Minibinder variants against a DUF416 domain-containing protein

The starting design is a 92-residue minibinder that rests its third and fourth helices against a largely helical site on the target, a DUF416 domain-containing protein.

Target sequence: MTKRGFHERLQALSLSRQQAFMAALTERMLPNYALYNDTTGQGDPGGIRAILDLVWEQLLVKGAKIDFERQVEKLAEMEPPAEDDSFGARRATDAVVAISAILDTLRGEAPDAVLEVSRVSRAAVRAFIELTEGEEDGETLARMVKQHPLMEDENDFQDAVLEGVEGDFQREDIKALRKLGRNGGISNLGLTLD

Starting design: SQKLKELAQELIELAKEALEEVKEEGGEDAEEIIKALEELIDVAKKVKNGELTPEESVRKLVRSIFALGPFMPDNVELLDQIFEVIRESNRQ

The predicted pose of the binder on its target:
């Protein structure tokens, strides 16, 4: 009998727990977006923060009346310029994609959203390791990525968030989860605005 | 350490060449690009002189990638050299 894998455990979460998982991962991607804005003047880190805070409010407050259709419209204006294909723009886009996935679940069905956000965060870490460790043959690079401290940190973080939302997850635990996701302002890449 | 100093010196040279080209050509984003290149040169000099920890070096050089990538996507030589210094800093 095969034990239930990480992806199966994510898919087994209730919708609100999936949204909490995605919100925590998004929190950890926000410093990358902030760095992109700080270095380029592009994007709107205050706007991104405001949307994610509304997501947390929806999870905390029973019966919150939040217009998520309007938030999707605002989010579209916060994307990096379409012609900017830089590493930084791709990392800013990760945050936008993650918030968009959460909003899709709040507006209707988006059964793959929680897996998408998990994958986006991990892919950013892989891309960063690949760029900062050099061009090796595919077998050597894959081993370096798997063993890299940043990938270990990413996997440990995602495990901790999943464990935090799986068990006896109460509304009081949401604030602790948000703090875990913010990670003292340090992103999934180990980057900070400072 | 000697390899890191050599890579950082090459980065300084490439960044200065790019800076001169931007100053000569000008353009819509020239002021932002000049500022980012001047900051990169300052960081590269500190790396060369051993004034930054490896972690500080990586963090500051990644910031330069964020700043310069959008404006200088075609200066592959410069962007690659920034990553070479990052890679060598990670080996320290």
């Amino acid at each position: 009998m095969t034990k239930r894998g990480f992806h199966e455990r994510l898919q087994a979460l209730s919708l609100s727990r999936q949204q909490a998982f995605m919100a925590a991962l998004t929190e950890r991607m926000l410093p990358n977006y902030a760095l992109y804005n700080d270095t380029t003047g592009q994007g709107d880190p205050g706007g991104i923060r405001a949307i994610l805070d509304l997501v947390w409010e929806q999870l905390l407050v029973k019966g919150a009346k939040i217009d998520f259709e309007r938030q999707v419209e605002k989010l579209a204006e916060m994307e990096p310029p379409a012609e900017d294909d830089s590493f930084g723009a791709r990392r800013a886009t990760d945050a936008v994609v993650a918030i968009s996935a959460i909003l899709d679940t709040l507006r209707g069905e988006a059964p793959d959203a929680v897996l998408e956000v998990s994958r986006v965060s991990r892919a950013a870490v892989r891309a960063f390791i690949e760029l900062t460790e050099g061009e090796e043959d595919g077998e050597t690079l894959a081993r370096m990525v798997k063993q890299h401290p940043l990938m270990e940190d990413e996997n440990d973080f995602q495990d901790a968030v999943l464990e935090g939302v799986e068990g006896d997850f109460q509304r009081e635990d949401i604030k602790a989860l948000r703090k875990l996701g913010r990670n003292g302002g340090i992103s999934n890449l180990g980057l900070t605005l400072d | 350490s000697q390899k890191l100093k050599e890579l950082a010196q090459e980065l300084i040279e490439l960044a200065k060449e790019a800076l001169e080209e931007v100053k000569e050509e000008g353009g819509e984003d020239a002021e932002e690009i000049i500022k980012a290149l001047e900051e990169l040169i300052d960081v590269a000099k500190k790396v060369k002189n051993g004034e930054l920890t490896p972690e500080e070096s990586v963090r500051k050089l990644v910031r330069s990638i964020f700043a310069l990538g959008p404006f200088m996507p075609d200066n592959v030589e410069l962007l690659d050299q920034i990553f070479e210094v990052i890679r060598e800093s990670n080996r320290q």

On binder helix 3, Phe66 sits among target Leu35, Tyr36, Thr39, Phe87, Gly88, Arg91 and Leu191, flanked by the binder's Val62, Arg63, Ala67 and Pro70. On helix 4, Phe83, Ile86, Arg87 and Asn90 lie along the target from Leu131 to Gly134. All structures and binding outcomes here are computed, and none is measured. Each variant is made from the best design so far, the incumbent, and compared with it.

1. R63K replaces a helix 3 arginine that lies against target Leu35 and Thr39 and forms a salt bridge with Asp38. The substitution is predicted to weaken affinity greatly. Lysine keeps those contacts, while binder Asn90 loses its hydrogen bond to the backbone of target Thr132. The local contacts do not explain so large a drop.

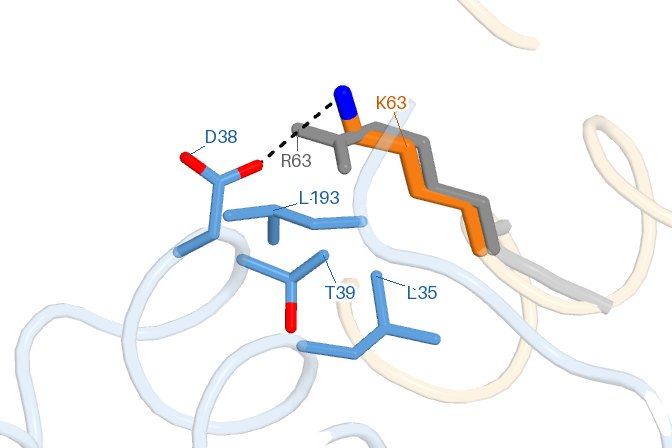
R63K beside target Leu35, Asp38 and Thr39, with the old side chain gray, the new one orange and target residues blue. Only one of the repeated predictions is pictured each time, with dashes for its possible hydrogen bonds; the text follows the consensus of the predictions, so the two can differ.

2. A67Y/F83E changes an alanine touching target Thr39 and a phenylalanine touching target Leu131. Following these substitutions, predicted binding is much reduced. The binder has no reliable placement on the target. Tyrosine may be too large for the alanine's space, but its effect cannot be separated from that of the new charge.

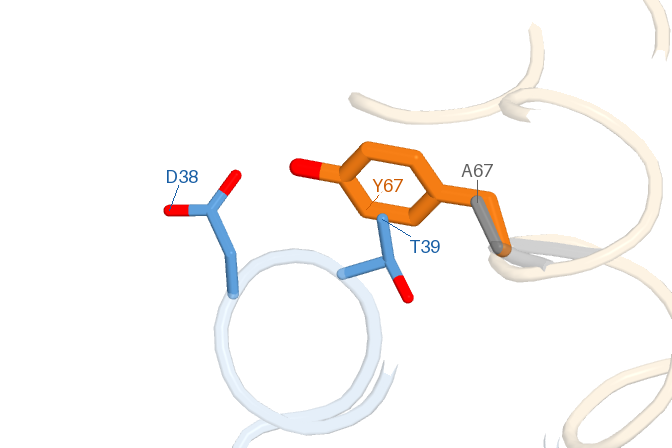
A67Y beside target Asp38 and Thr39.

3. R59L replaces a helix 3 arginine that only grazes target Thr192. The substitution is modelled as affinity-enhancing. Leu59 rests against target Leu191, suggesting that a nonpolar contact serves this spot better than a long, charged side chain with little to hold. R59L is carried forward.

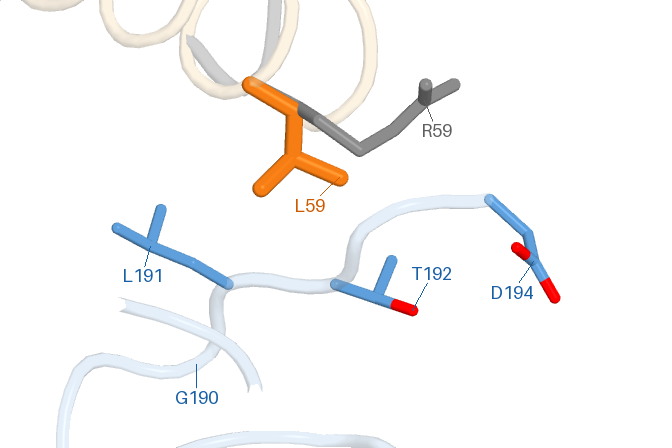
R59L near target Gly190, Leu191, Thr192 and Asp194.

4. F66Y adds a hydroxyl to the ring enclosed by target Leu35, Tyr36, Phe87 and their neighbors. It is expected to weaken the complex severely. No dependable bound arrangement emerges. The pocket probably lacks the room or the hydrogen-bond partner that a buried hydroxyl needs.

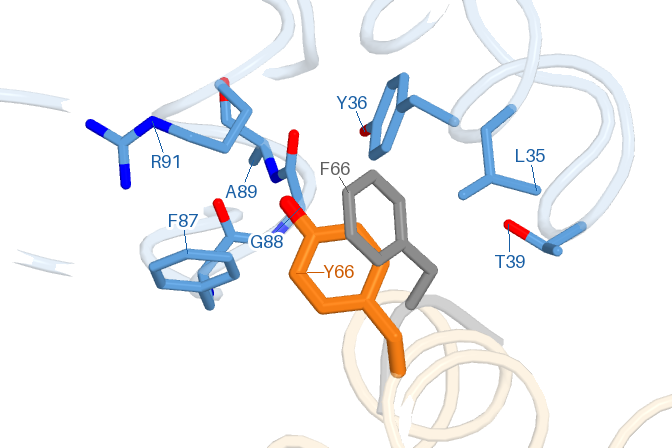
F66Y overlaid on the earlier design's pose, among target Leu35, Tyr36, Thr39, Phe87 and Arg91.

5. A67M/I86F enlarges two side chains, the alanine against target Thr39 and the isoleucine against target Thr132. As a result, computed affinity decreases sharply. The binder's position becomes uncertain. Crowding is plausible on either helix, and neither substitution is tested alone.

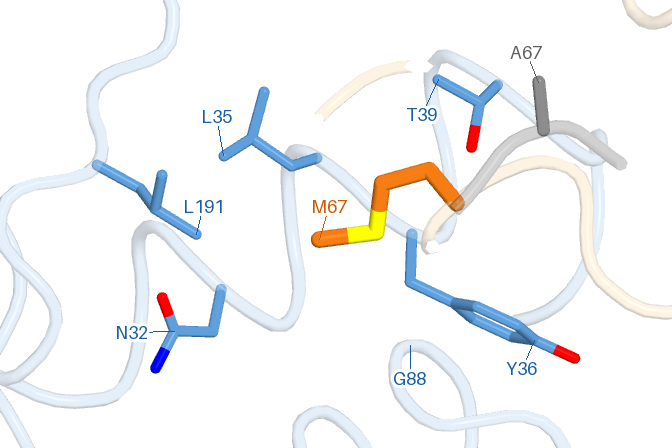
A67M with target Asn32, Leu35, Tyr36 and Thr39.

6. R63K/R87K exchanges two arginines for lysines. Binder Arg63 pairs with target Asp38; binder Arg87 hydrogen-bonds to the backbone of target Leu131, touches Thr132 and Glu133 and, in this incumbent, pairs with Glu135. Versus the incumbent, the variant is predicted to bind far worse. It cannot be placed with confidence, so preserving charge appears insufficient. R63K was already costly alone, which leaves the share of R87K unknown.

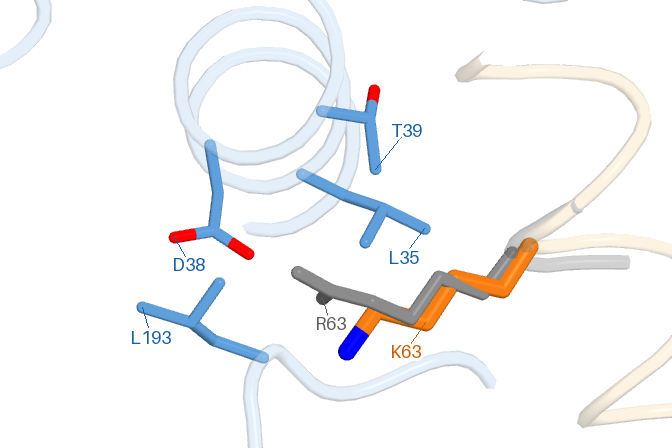
R63K with target Leu35, Asp38, Thr39 and Leu193.

7. V62L lengthens a helix 3 valine seated against target Phe128 and Leu191. The substitution greatly weakens modelled affinity. Leucine keeps both partners and also reaches target Phe87. Elsewhere, binder Arg63 trades its salt bridge with target Asp38 for a hydrogen bond to the Thr192 backbone, and binder Phe71 and Arg87 meet target Thr40 and Gly134, respectively. The extra bulk may shift the interface into a poorer fit despite the added contacts.

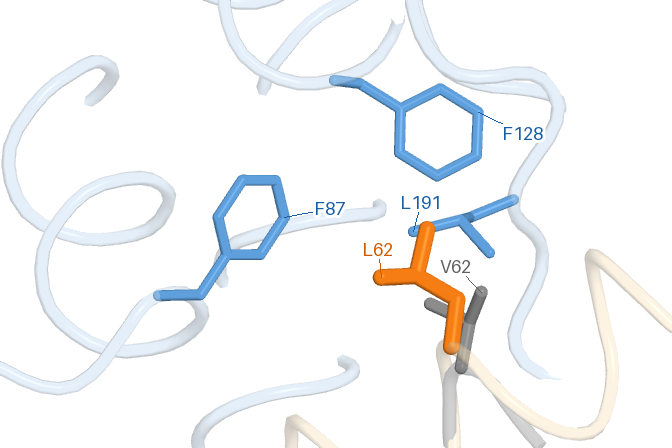
V62L among target Phe87, Phe128 and Leu191.

8. F83I puts a smaller, branched side chain in place of the helix 4 ring on target Leu131. Following this substitution, predicted binding is enhanced. Ile83 still touches Leu131. Binder Arg87 gains a hydrogen bond to the backbone of target Glu130 and a contact with Gly134, and binder Phe71 meets target Thr40, although binder Leu59 eases away from target Leu191. Less bulk may let helix 4 settle more comfortably. The incumbent is now R59L/F83I.

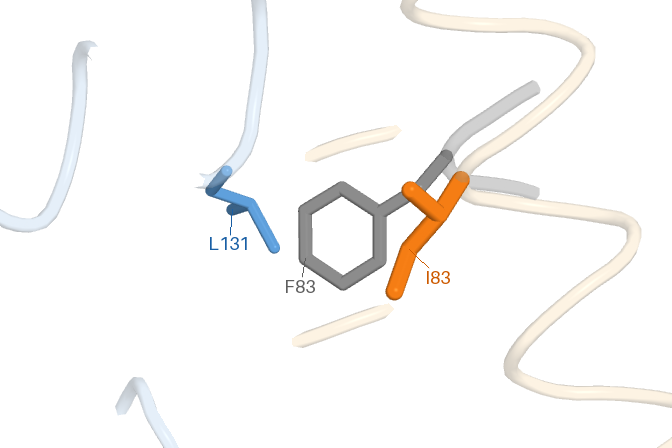
F83I beside target Leu131.

9. R63W/F71Q replaces the arginine paired with target Asp38 and the helix 3 phenylalanine now touching target Thr40. The pair is expected to weaken the complex greatly. The model yields no trustworthy pose. Tryptophan cannot form the salt bridge and may crowd the site, though glutamine could also contribute.

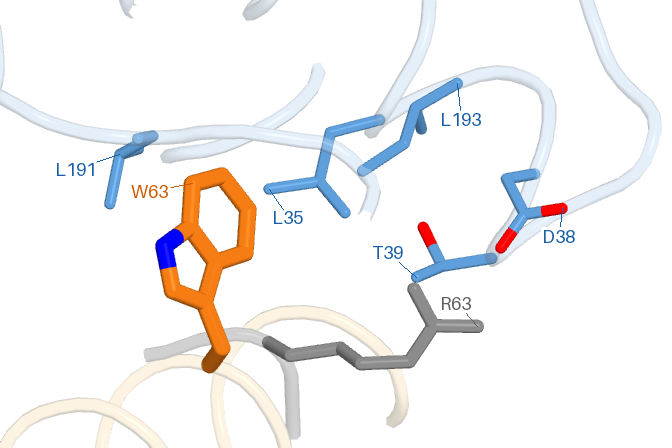
R63W overlaid on the earlier design's pose, near target Leu35, Asp38, Thr39 and Leu191.

10. V62F/N90Y puts aromatic rings in place of the valine on target Phe128 and Leu191 and the asparagine bonded to the backbone of target Thr132. As a result, predicted affinity falls steeply. How the variant would sit is unresolved. Since even leucine is poorly tolerated at position 62, phenylalanine may overfill that space, but this pair does not isolate it.

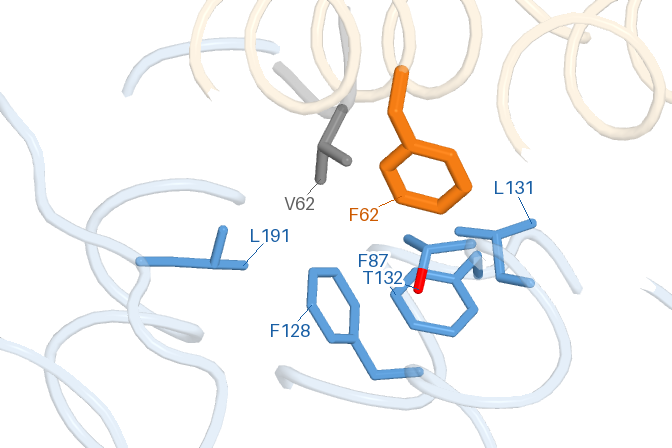
V62F overlaid on the earlier design's pose, among target Phe87, Phe128, Leu131 and Leu191.

11. V62A/P70I trims the same valine and replaces a helix 3 proline lying against target Thr40, Asp84 and Ser86. Versus the incumbent, the variant is computed to bind far worse. No reliable interface is available to inspect. Alanine may leave a gap, or isoleucine may suit the proline's polar surroundings poorly.

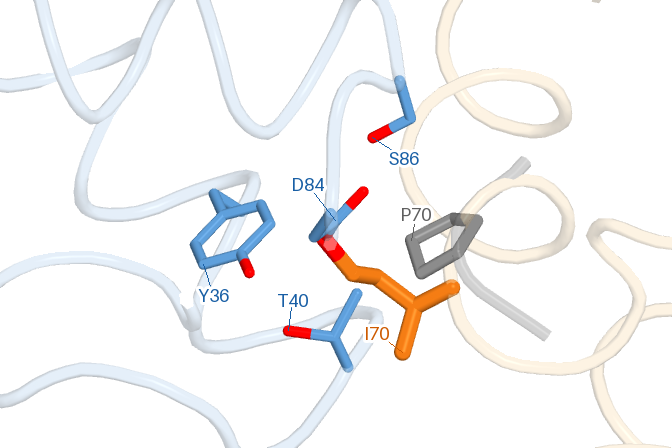
P70I with target Tyr36, Thr40, Asp84 and Ser86.

12. F71M exchanges the ring on target Thr40 for a flexible nonpolar chain. This leaves predicted affinity about as it is. Met71 only brushes target Thr39, which suggests that the Thr40 contact contributes little. The incumbent keeps Phe71.

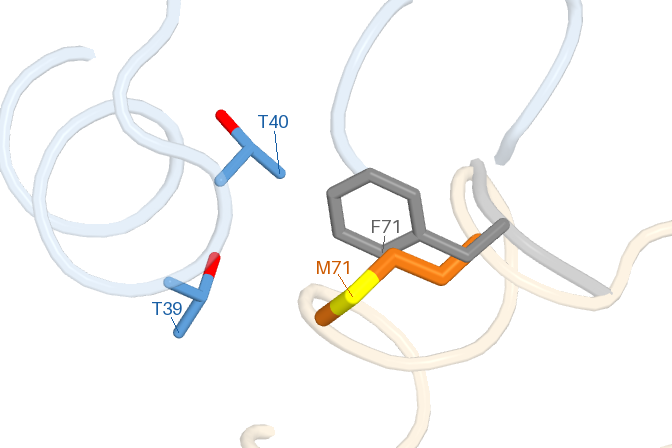
F71M beside target Thr39 and Thr40.

13. I65T makes a helix 3 isoleucine, in marginal contact with target Phe87, smaller and more polar. It is modelled as strongly affinity-reducing. The binder no longer has a well-defined position, which so slight a contact does not explain. Ile65 may instead support the binder's own fold next to Phe66.

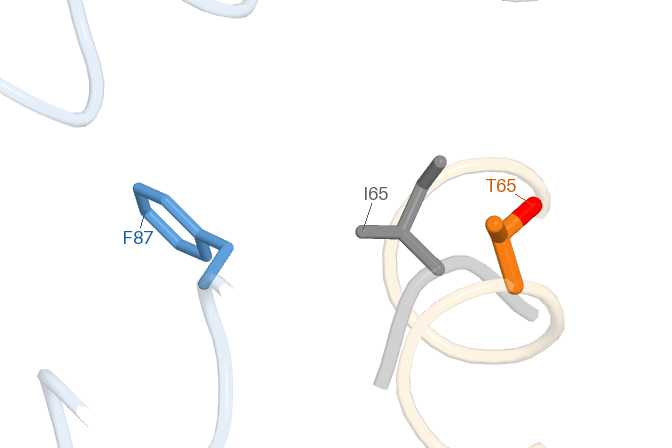
I65T overlaid on the earlier design's pose, near target Phe87.

14. R63M/F66Y removes the charge facing target Asp38 and adds a hydroxyl to the ring surrounded by target Leu35, Tyr36 and Phe87. Following these substitutions, computed binding is greatly reduced. The pose is again uncertain. F66Y alone behaved similarly, so little can be inferred about methionine.

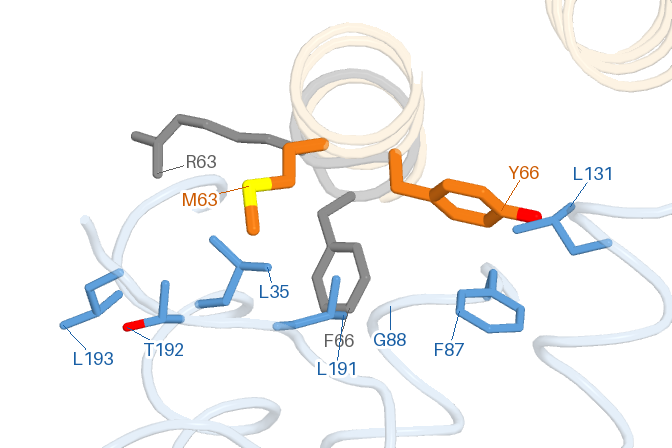
R63M/F66Y overlaid on the earlier design's pose, with target Leu35, Phe87, Gly88 and Leu191.

15. N90Y replaces the asparagine near the end of helix 4 that hydrogen-bonds to the backbone of target Thr132. The prediction marks it as affinity-reducing. Tyr90 leans on Thr132 without that bond, and binder Arg87 loses its bond to the backbone of target Glu130. Ring packing apparently does not repay the lost polar contacts.

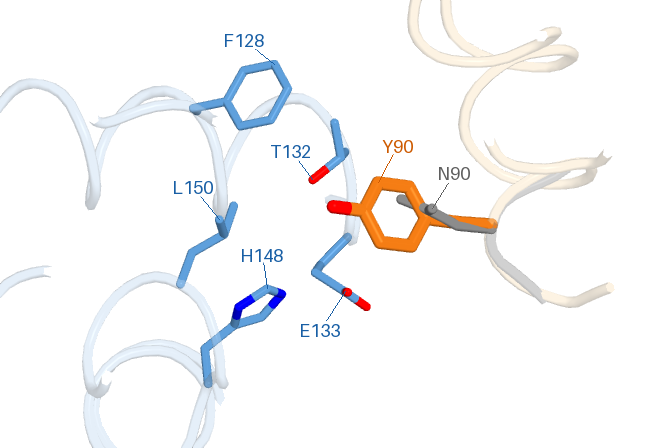
N90Y with target Phe128, Thr132, Glu133, His148 and Leu150.

16. L59N/R63A changes a leucine that now only skims target Gly190 and Leu191, along with the arginine on target Leu35, Asp38 and Thr39. The pair is expected to weaken the complex. Asn59 stays as peripheral as the leucine, while Ala63 loses the salt bridge and scarcely reaches Leu35 and Thr39. Those losses may matter, but neither substitution is isolated, and the contacts do not explain why the drop is milder than with R63K.

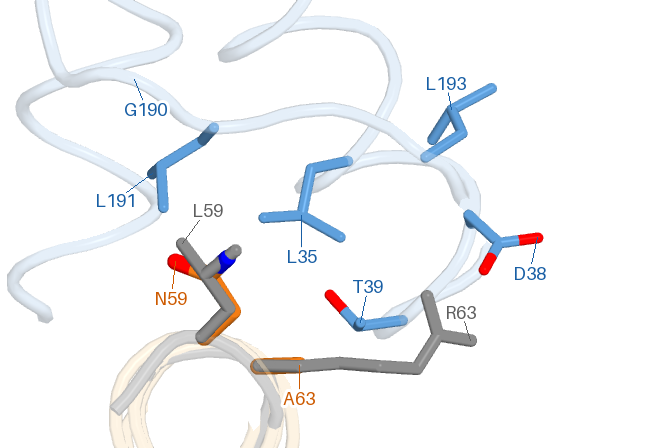
L59N/R63A with target Leu35, Asp38, Thr39, Gly190 and Leu191.

17. P70H/I83E replaces the proline against target Thr40, Asp84 and Ser86 and the isoleucine against target Leu131. As a result, predicted affinity increases. His70 touches target Thr40, Gln42 and Asp84 and hydrogen-bonds to Asp84. Glu83 keeps the Leu131 contact, while binder Arg87 loses its bond to the backbone of target Glu130. Histidine plausibly suits this polar patch, but the gain belongs to the pair. Glutamate's acceptance here also points toward A67Y as the difficulty in variant 2. Both substitutions are carried forward.

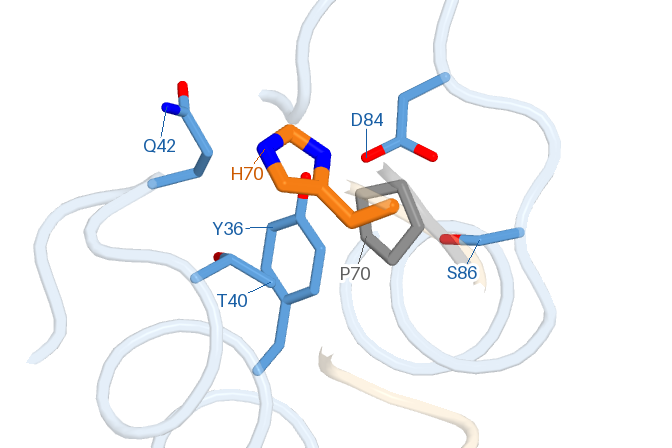
P70H among target Tyr36, Thr40, Gln42, Asp84 and Ser86.

18. N90R replaces an asparagine that now hydrogen-bonds to target Glu133 as well as to the Thr132 backbone. Versus the incumbent, the variant is predicted to bind about equally well. Arg90 lies against Glu133 and forms a salt bridge with it, which may offset the lost hydrogen bonds. The incumbent keeps Asn90.

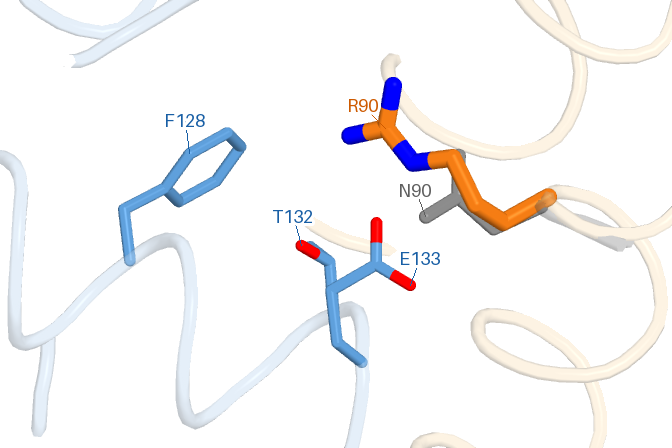
N90R beside target Phe128, Thr132 and Glu133.

The best design overall is R59L/P70H/F83E, written relative to the start. Its interface is modelled with confidence, and it is predicted to bind far better than the starting design.

Final design: SQKLKELAQELIELAKEALEEVKEEGGEDAEEIIKALEELIDVAKKVKNGELTPEESVLKLVRSIFALGHFMPDNVELLDQIEEVIRESNRQ

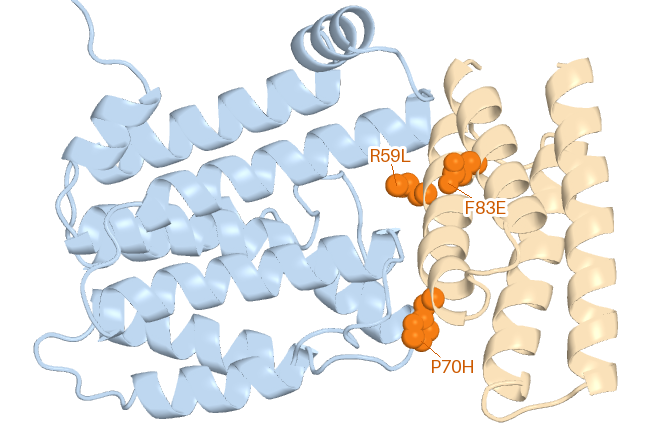
The final complex, with the target pale blue, the binder pale orange and side chains that differ from the start as orange spheres.

The predictions favor an interface centered on binder helix 3, with Phe66 in the pocket lined by target Leu35, Tyr36 and Phe87, and a compact Val62 against target Phe128 and Leu191. Arginine is preferred at position 63, where it crosses target Leu35 and Thr39 and pairs with Asp38. Ile65 seems to matter indirectly. At the edges, the favored choices are a nonpolar Leu59 near target Leu191 and a hydrogen-bonding His70 at target Asp84, the latter tested only alongside Glu83. Position 71 accepts phenylalanine or methionine.

On helix 4, the predictions favor polar side chains that engage the target from Leu131 to Glu133: Arg87 bonded to the backbone, and asparagine or arginine at position 90. Binder Ile86 supplies packing on target Thr132. Position 83 needs no aromatic ring, since isoleucine and glutamate both maintain contact with target Leu131.

The single changes to avoid, by prediction, are a hydroxyl on Phe66, leucine at 62, lysine at 63, threonine at 65 and, less severely, tyrosine at 90. Larger side chains at 67 and 86 also look unfavorable, although that evidence comes only from paired substitutions.